Interviewer: The target is the MTH865-like family protein from Methanobacterium.

Target sequence: MGIDEELHDRIVNALKGADFPINNYNKLMESFPHGRGGVCRAPGFEITVEDAITSLVEEDFPFNNAEDVAHVVIKRIRRGGIM

Starting nanobody, numbered sequentially: EVQLVESGGGLVQPGGSLRLSCAASGRTSSISSMAWFRQAPGQEREFVAGITWPIRVKLYADSVRGRFTNSRDNSKNTLYLQMNSLRAEDTAVYYCAATTRRIDPFDQSEGDFDYWGQGTLVTVSS

Predicted starting complex, target first:
């Protein structure tokens, strides 16, 4: 299982009960189980919720489901490394 | 440019612990990632652990996850590798590496890093 798949699954699971659509950073942050202080952790990697969400821009909102959040977050994190 | 100096290597028994340090100097504000690599005799240099910023992703090789912890002290421009539960297979020369290029935080390889220290030897033997 690749790191992308594992991070994707962790984000989706963390947002399983979230109240979509999510229109802004604050609602997204509150939707994670531990909020701003949370850590998205898996074997072999670690990123804070705050760091992941800070990579998003206003054009990324709204999110209609947890899968969209995971996709965009991972895309932003990786594009930041490419640019 | 960036200069890296590793320290903290030595001889340690299996199950023991060791902490490596890497001091960075020069244009350290330009650094976007630092990592540890290691090379055992007769083997290719392999990724061990890395940290990126400003998005702080910590990445670990499967062989060290749960045993090694990578951390950074920005005030001292120092990268630390805390190595616990050491095994004979951890015996290697450990290298600190840094880059000023933006890299993929989830796919860190030797070619991503432009600056290298001289290495510090870690020997795990009873």
């Amino acid at each position: 299982m690749g790191i992308d798949e594992e991070l994707h699954d962790r984000i989706v699971n963390a947002l399983k009960g979230a109240d979509f659509p999510i229109n802004n950073y604050n609602k997204l942050m509150e939707s994670f189980p531990h909020g701003r202080g949370g850590v998205c952790r898996a074997p072999g990697f670690e990123i804070t919720v705050e760091d992941a969400i800070t990579s998003l821009v206003e054009e990324d909102f709204p999110f209609n489901n947890a899968e969209d959040v995971a996709h965009v977050v991972i895309k932003r994190i990786r594009r930041g490394g490419i640019m | 440019e960036v200069q890296l100096v590793e320290s903290g290597g030595g001889l340690v028994q299996p199950g023991g612990s060791l902490r490596l340090s890497c001091a960075a100097s020069g244009r350290t504000s330009s650094i976007s990632s630092m990592a540890w690599f290691r090379q055992a005799p007769g083997q290719e240099r392999e990724f061990v652990a890395g940290i990126t910023w400003p998005i702080r992703v910590k990445l670990y090789a499967d062989s060290v996850r749960g045993r090694f912890t990578n951390s950074r002290d920005n005030s001292k421009n120092t990268l630390y590798l805390q190595m616990n539960s050491l095994r004979a297979e951890d015996t290697a020369v450990y290298y600190c590496a840094a880059t000023t290029r933006r890299i993929d935080p989830f796919d860190q390889s030797e070619g991503d890093f432009d600056y290298w220290g001289q290495g510090t030897l870690v020997t795990v033997s009873s």

Designer: All structures and binding outcomes here are computed, and none is a measurement.

Interviewer: What happens with valine in place of Gln108, in the nanobody's CDR3?

Designer: Computed binding goes up, and Val108 stays. The starting design has no reliable pose, and the valine makes no lasting contact with the target, so contacts don't explain the gain.

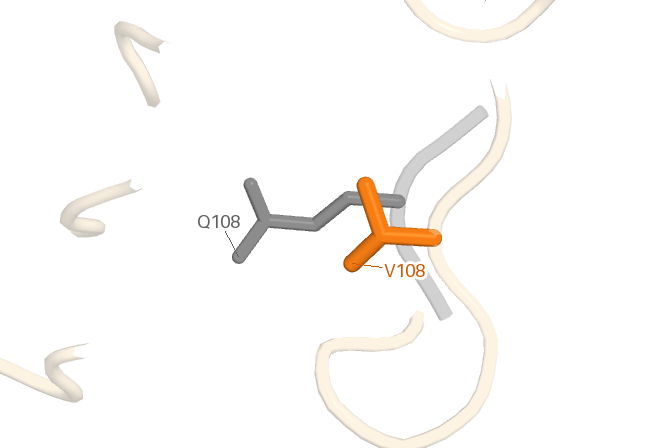
Valine in place of Gln108, with no target residue near enough to draw; close-ups show old side chains gray, new ones orange and target residues blue. Each close-up shows one of several predicted models, with close polar atoms joined by dashes; the text counts only contacts that most of the models share.

Interviewer: And aspartate in place of Val57, in CDR2?

Designer: Computed binding goes down sharply. Val57 rests against Phe45 on a target strand, whereas the variant cannot be placed with confidence. A charge probably suits that hydrophobic surface poorly.

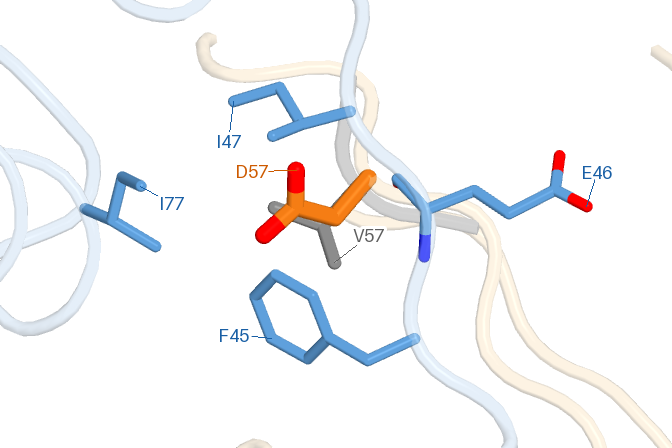
Aspartate in place of Val57, overlaid on the earlier pose, near target Phe45 and Ile47.

Interviewer: What about alanine in place of Asp104 and phenylalanine in place of Asp107, both in CDR3?

Designer: Down goes computed binding, a long way, and the pose becomes uncertain. Asp104 lies against the target's Arg78 and forms a salt bridge that alanine cannot make, while Asp107 has no steady partner. Losing the bridge is the likelier cause, though the edits come together.

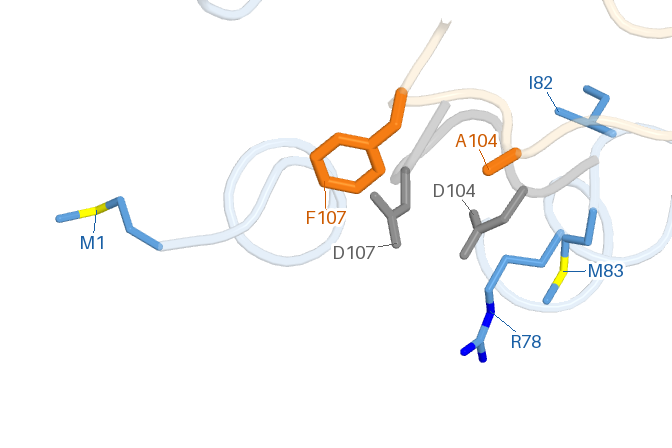
Alanine in place of Asp104 and phenylalanine in place of Asp107, with target Arg78, Ile82 and Met83.

Interviewer: How does phenylalanine in place of Arg56, in CDR2, fare?

Designer: Computed binding goes down. Arg56 both touches the target's Asp51 and forms a salt bridge with it, but phenylalanine keeps only the touch. Although the binder's Val57 gains contact with target Ile47, that apparently cannot replace the charge pairing.

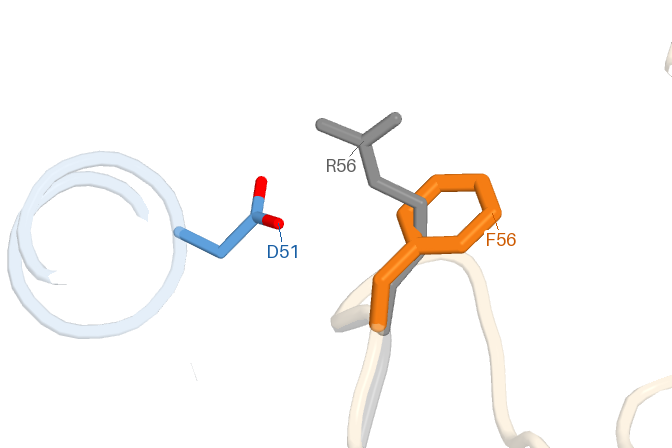
Phenylalanine in place of Arg56, beside target Asp51.

Interviewer: Suppose it is lysine in place of Arg56, with tryptophan in place of Phe106 in CDR3?

Designer: That sends computed binding far down, leaving no dependable pose. Phe106 nestles among the target's Ile3, Asp4, Leu7, Phe45, Ile74, Ile77 and Arg78, a largely hydrophobic pocket that tryptophan may overfill. Lysine keeps its charge but may pair less well with target Asp51. Either edit could be responsible.

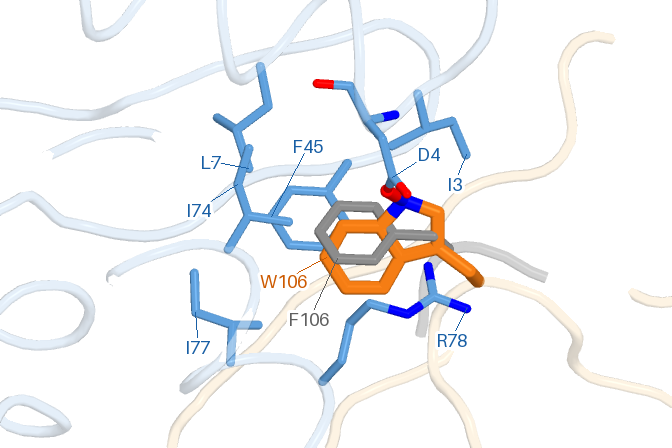
Tryptophan in place of Phe106, among target residues including Leu7, Phe45, Ile74 and Ile77.

Interviewer: What does phenylalanine in place of Leu59, in CDR2, do?

Designer: Computed binding goes down steeply. Leu59 leans on the target's Phe45, and with phenylalanine the model finds no convincing pose. Both side chains are hydrophobic, so the ring's size or shape is the likely trouble.

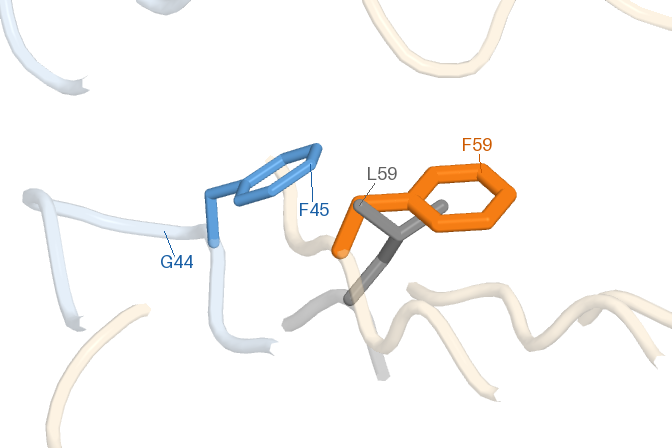
Phenylalanine in place of Leu59, near target Gly44 and Phe45.

Interviewer: And in CDR1, phenylalanine in place of Ser29 with alanine in place of Ser33?

Designer: With this pair computed binding goes up, and both join Val108 in the best design so far. Neither position steadily touches the target before or after. An effect on loop shape is possible, but the contacts offer no explanation.

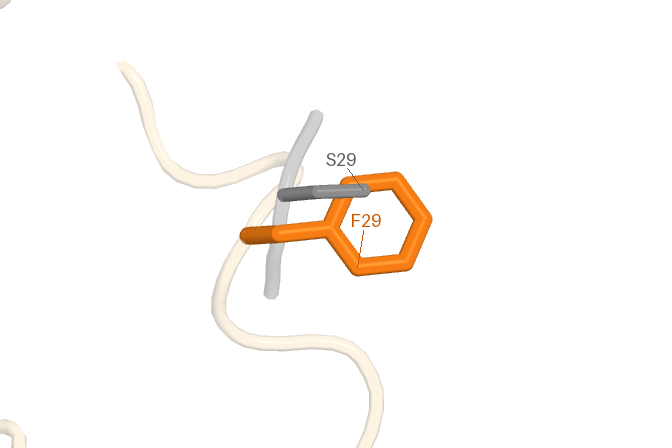
Phenylalanine in place of Ser29, with no target residue near enough to draw.

Interviewer: What comes of asparagine in place of Arg56 and tryptophan in place of Leu59?

Designer: Computed binding goes a long way down, and the pose is unresolved. Neutral asparagine cannot form a salt bridge with target Asp51, and tryptophan brings a bulky ring where leucine meets target Phe45. Each position has already suffered from a single edit, so both may contribute.

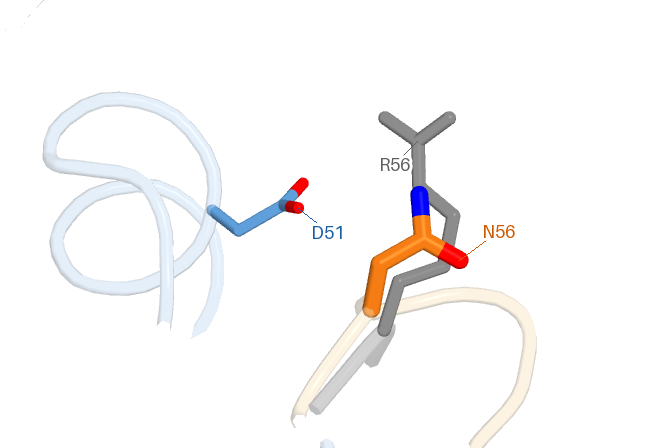
Asparagine in place of Arg56, beside target Asp51.

Interviewer: How about isoleucine in place of Pro54, in CDR2?

Designer: It takes computed binding down. Proline only grazes the target's Gly80, and isoleucine holds no contact. The binder's Val57 gains target Ile47, but Arg56 loses both its packing and its salt bridge with target Asp51. Proline may therefore shape the loop so that the arginine is well placed.

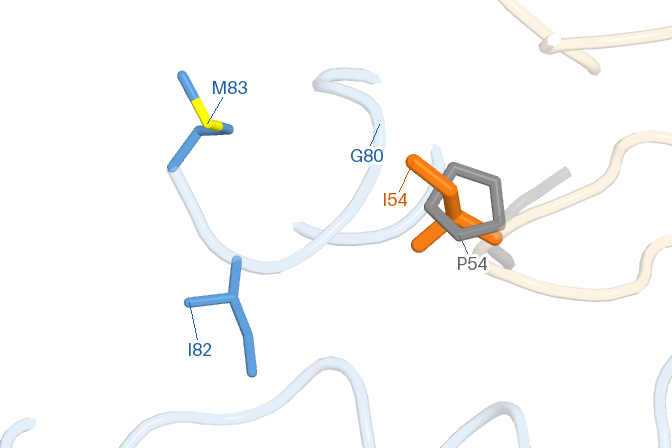
Isoleucine in place of Pro54, near target Gly80, Ile82 and Met83.

Interviewer: And methionine in place of Pro105, in CDR3?

Designer: Computed binding goes down heavily. Pro105 sits against the target's Ile77, while the methionine variant has no trustworthy pose. Proline's rigid ring may help position its neighbors, Asp104 and Phe106.

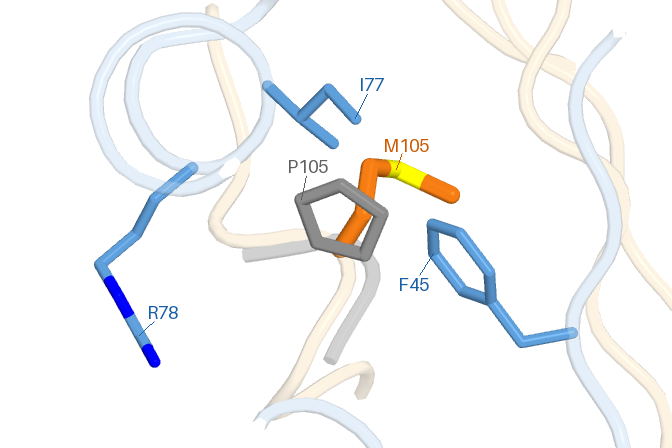
Methionine in place of Pro105, near target Phe45, Ile77 and Arg78.

Interviewer: What follows from leucine in place of Ile55, in CDR2, with threonine in place of Phe106?

Designer: Computed binding goes far down, with no clear pose. The binder's Ile55 touches the target's Ser55 and Gly80, and leucine is a mild change there. Small, polar threonine would leave much of Phe106's pocket empty, making it the stronger suspect.

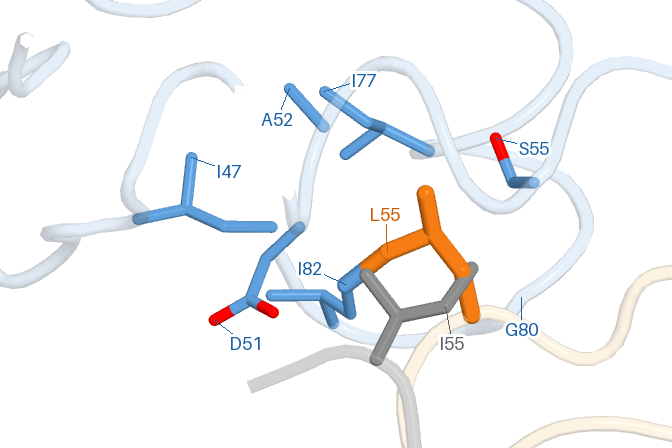
Leucine in place of Ile55, near target Ile47, Ser55, Ile77 and Gly80.

Interviewer: What if leucine in place of Ile55 comes with valine in place of Thr52, also in CDR2?

Designer: Computed binding goes up, and both edits carry forward. Leucine keeps the target's Ser55 and Gly80 and adds Ile47 and Ile77, while position 52 makes no steady contact either way. The binder's Pro54 settles against target Gly80 and Val57 reaches target Ile47, though Arg56 keeps only its salt bridge to target Asp51. Broader hydrophobic packing could explain the gain, but neither edit is tested alone.

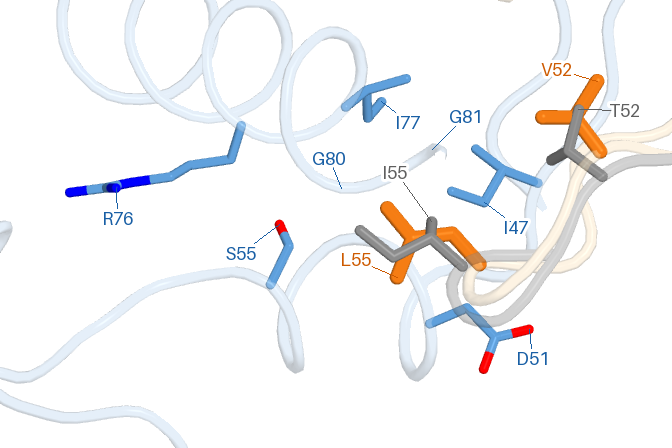
Leucine in place of Ile55 and valine in place of Thr52, with target Ile47, Ser55, Ile77 and Gly80.

Interviewer: How about tyrosine in place of Val57, plus tryptophan in place of Arg101 in CDR3?

Designer: Together they drive computed binding sharply down, and the pose is in doubt. Val57 fits against the target's Phe45 and Ile47, where tyrosine may be too large. Arg101 has no regular partner, but its edit could also matter.

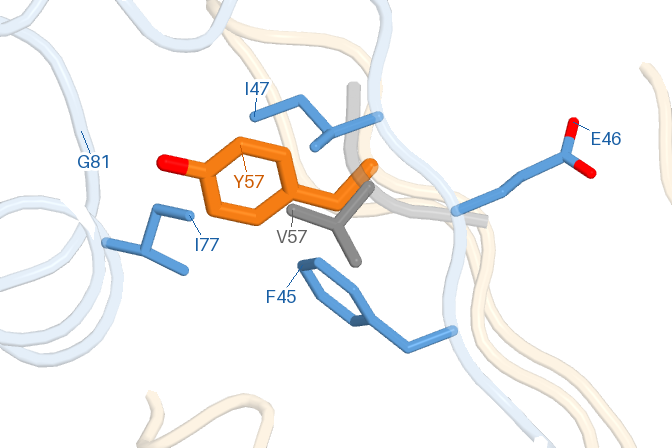
Tyrosine in place of Val57, near target Phe45, Ile47 and Ile77.

Interviewer: And glutamine in place of Arg102, in CDR3?

Designer: Computed binding holds about level, so Arg102 stays. Arginine hydrogen-bonds to the backbone of the target's Arg78, whereas glutamine merely brushes target Arg79 and Gly80. That bond seems to add little.

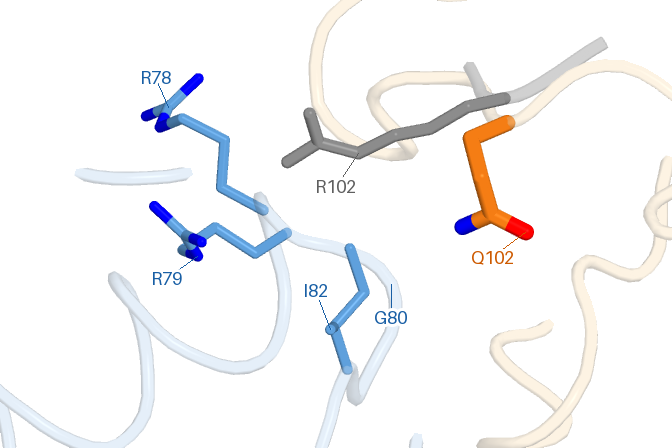
Glutamine in place of Arg102, near target Arg78, Arg79 and Gly80.

Interviewer: What happens with glutamate in place of Asp104 and asparagine in place of Phe106?

Designer: Computed binding goes down a great deal, with no secure pose. Glutamate keeps the charge that pairs with target Arg78 but is longer, and asparagine offers a polar amide to a hydrophobic pocket. I suspect the lost ring more, though the trial cannot separate them.

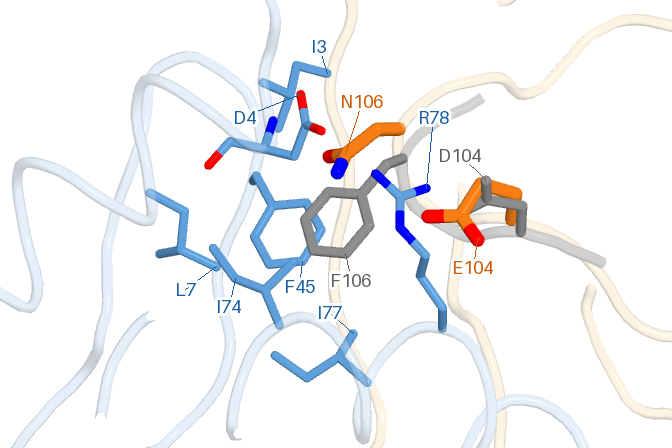
Asparagine in place of Phe106 and glutamate in place of Asp104, overlaid on the earlier pose, with target Phe45, Ile74, Ile77 and Arg78.

Interviewer: And tyrosine in place of Arg102, with valine in place of Pro105?

Designer: Computed binding goes down markedly. Tyrosine trades the hydrogen bond to target Arg78 for contact with target Ile82. Valine leaves target Ile77 for Phe45 and Arg78, bonding backbone to backbone with the latter, and the binder's Leu55 gains a similar bond with target Gly80. These new contacts don't explain the drop, though losing proline's rigidity might.

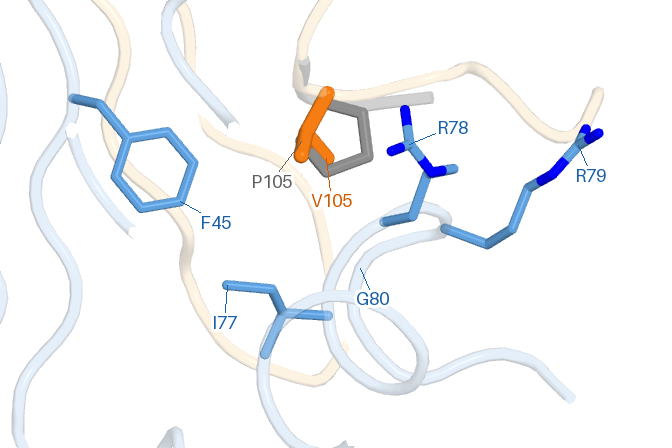
Valine in place of Pro105, near target Phe45, Ile77 and Arg78.

Interviewer: What of tryptophan in place of Leu59 and valine in place of Phe106?

Designer: Far down goes computed binding, and no pose is convincing. Tryptophan may crowd the target's Phe45, while valine, though hydrophobic, is probably too small for the pocket Phe106 fills.

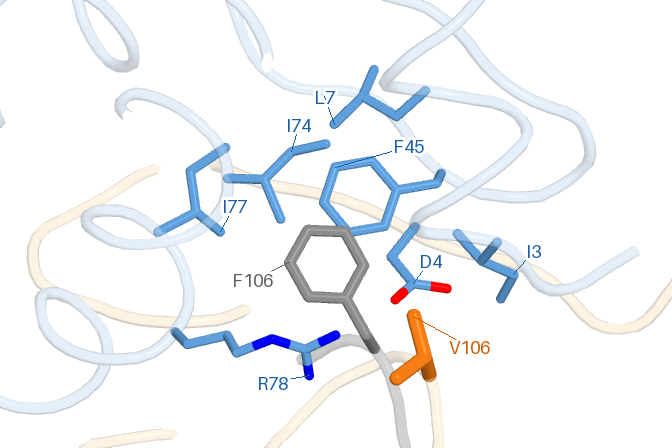
Valine in place of Phe106, overlaid on the earlier pose, among target Leu7, Phe45, Ile74 and Ile77.

Interviewer: How about isoleucine in place of Leu55, with arginine in place of Gly111 in CDR3?

Designer: Computed binding goes down steeply. Isoleucine keeps the target's Ile47, Ser55 and Ile77 but loses Gly80, and the binder's Arg56 regains packing on target Asp51. Position 111 has no steady contact either way. Such small shifts hardly explain the fall, so replacing flexible glycine may disturb the loop.

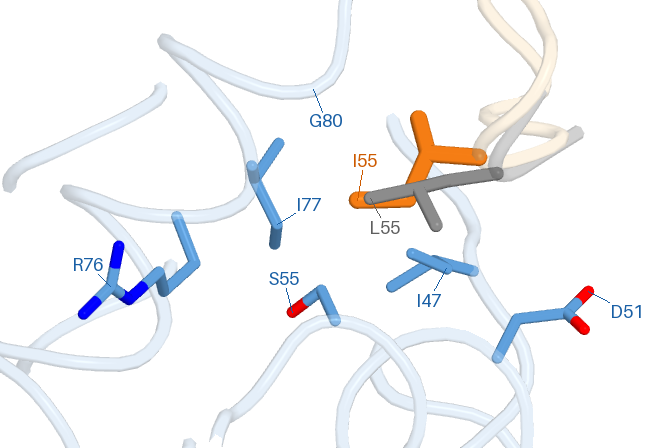
Isoleucine in place of Leu55, near target Ile47, Ser55, Ile77 and Gly80.

Interviewer: And histidine in place of Pro54, with arginine in place of Leu55?

Designer: The pair pushes computed binding far down, leaving the pose unsettled. Histidine removes the proline resting on target Gly80, and arginine brings a charge where leucine meets target Ile47 and Ile77. Either could spoil the fit.

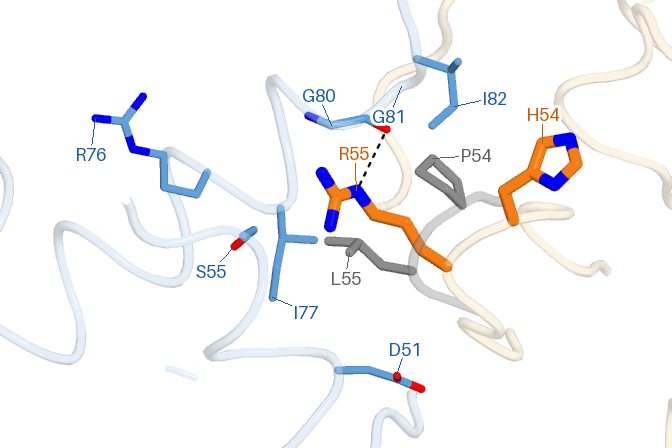
Arginine in place of Leu55 and histidine in place of Pro54, near target Asp51, Ser55, Ile77 and Gly80.

Interviewer: Which design comes out best overall?

Designer: The one carrying Phe29, Ala33, Val52, Leu55 and Val108. Its computed binding is far above the starting design's, with moderate confidence in the interface.

Final sequence: EVQLVESGGGLVQPGGSLRLSCAASGRTFSISAMAWFRQAPGQEREFVAGIVWPLRVKLYADSVRGRFTNSRDNSKNTLYLQMNSLRAEDTAVYYCAATTRRIDPFDVSEGDFDYWGQGTLVTVSS

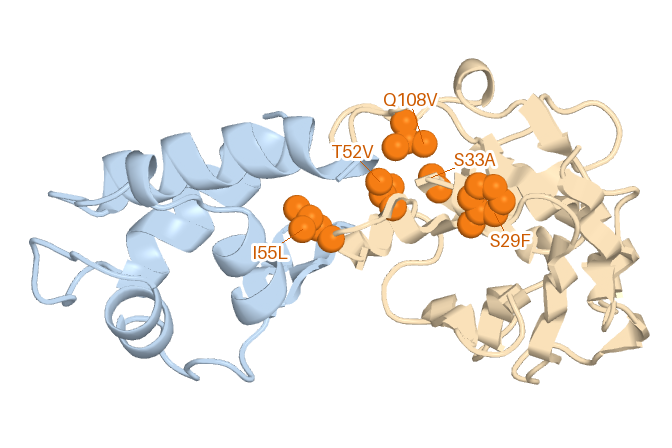
The final complex, with the target pale blue, the binder pale orange and side chains that differ from the start as orange spheres.

Interviewer: What does this target want from a binder?

Designer: The predictions favor phenylalanine at binder position 106, filling the pocket around target Leu7, Phe45, Ile74 and Ile77, although that position never changes alone. They favor compact hydrophobic side chains in CDR2, with Leu55, Val57 and Leu59 covering target Phe45, Ile47 and Ile77. Two salt bridges complete the core, from Arg56 to target Asp51 and from Asp104 to target Arg78.

Alongside these, the binder's Lys58 and Tyr60 bond backbone to backbone with target Glu46 and Gly44, and its Arg65 rests on target Pro43 and Gly44, all untested by edits. Position 102 tolerates glutamine. The predictions argue against charges or bulky rings on the hydrophobic CDR2 face, against breaking either salt bridge, and against replacing Pro54, Pro105 or Phe106.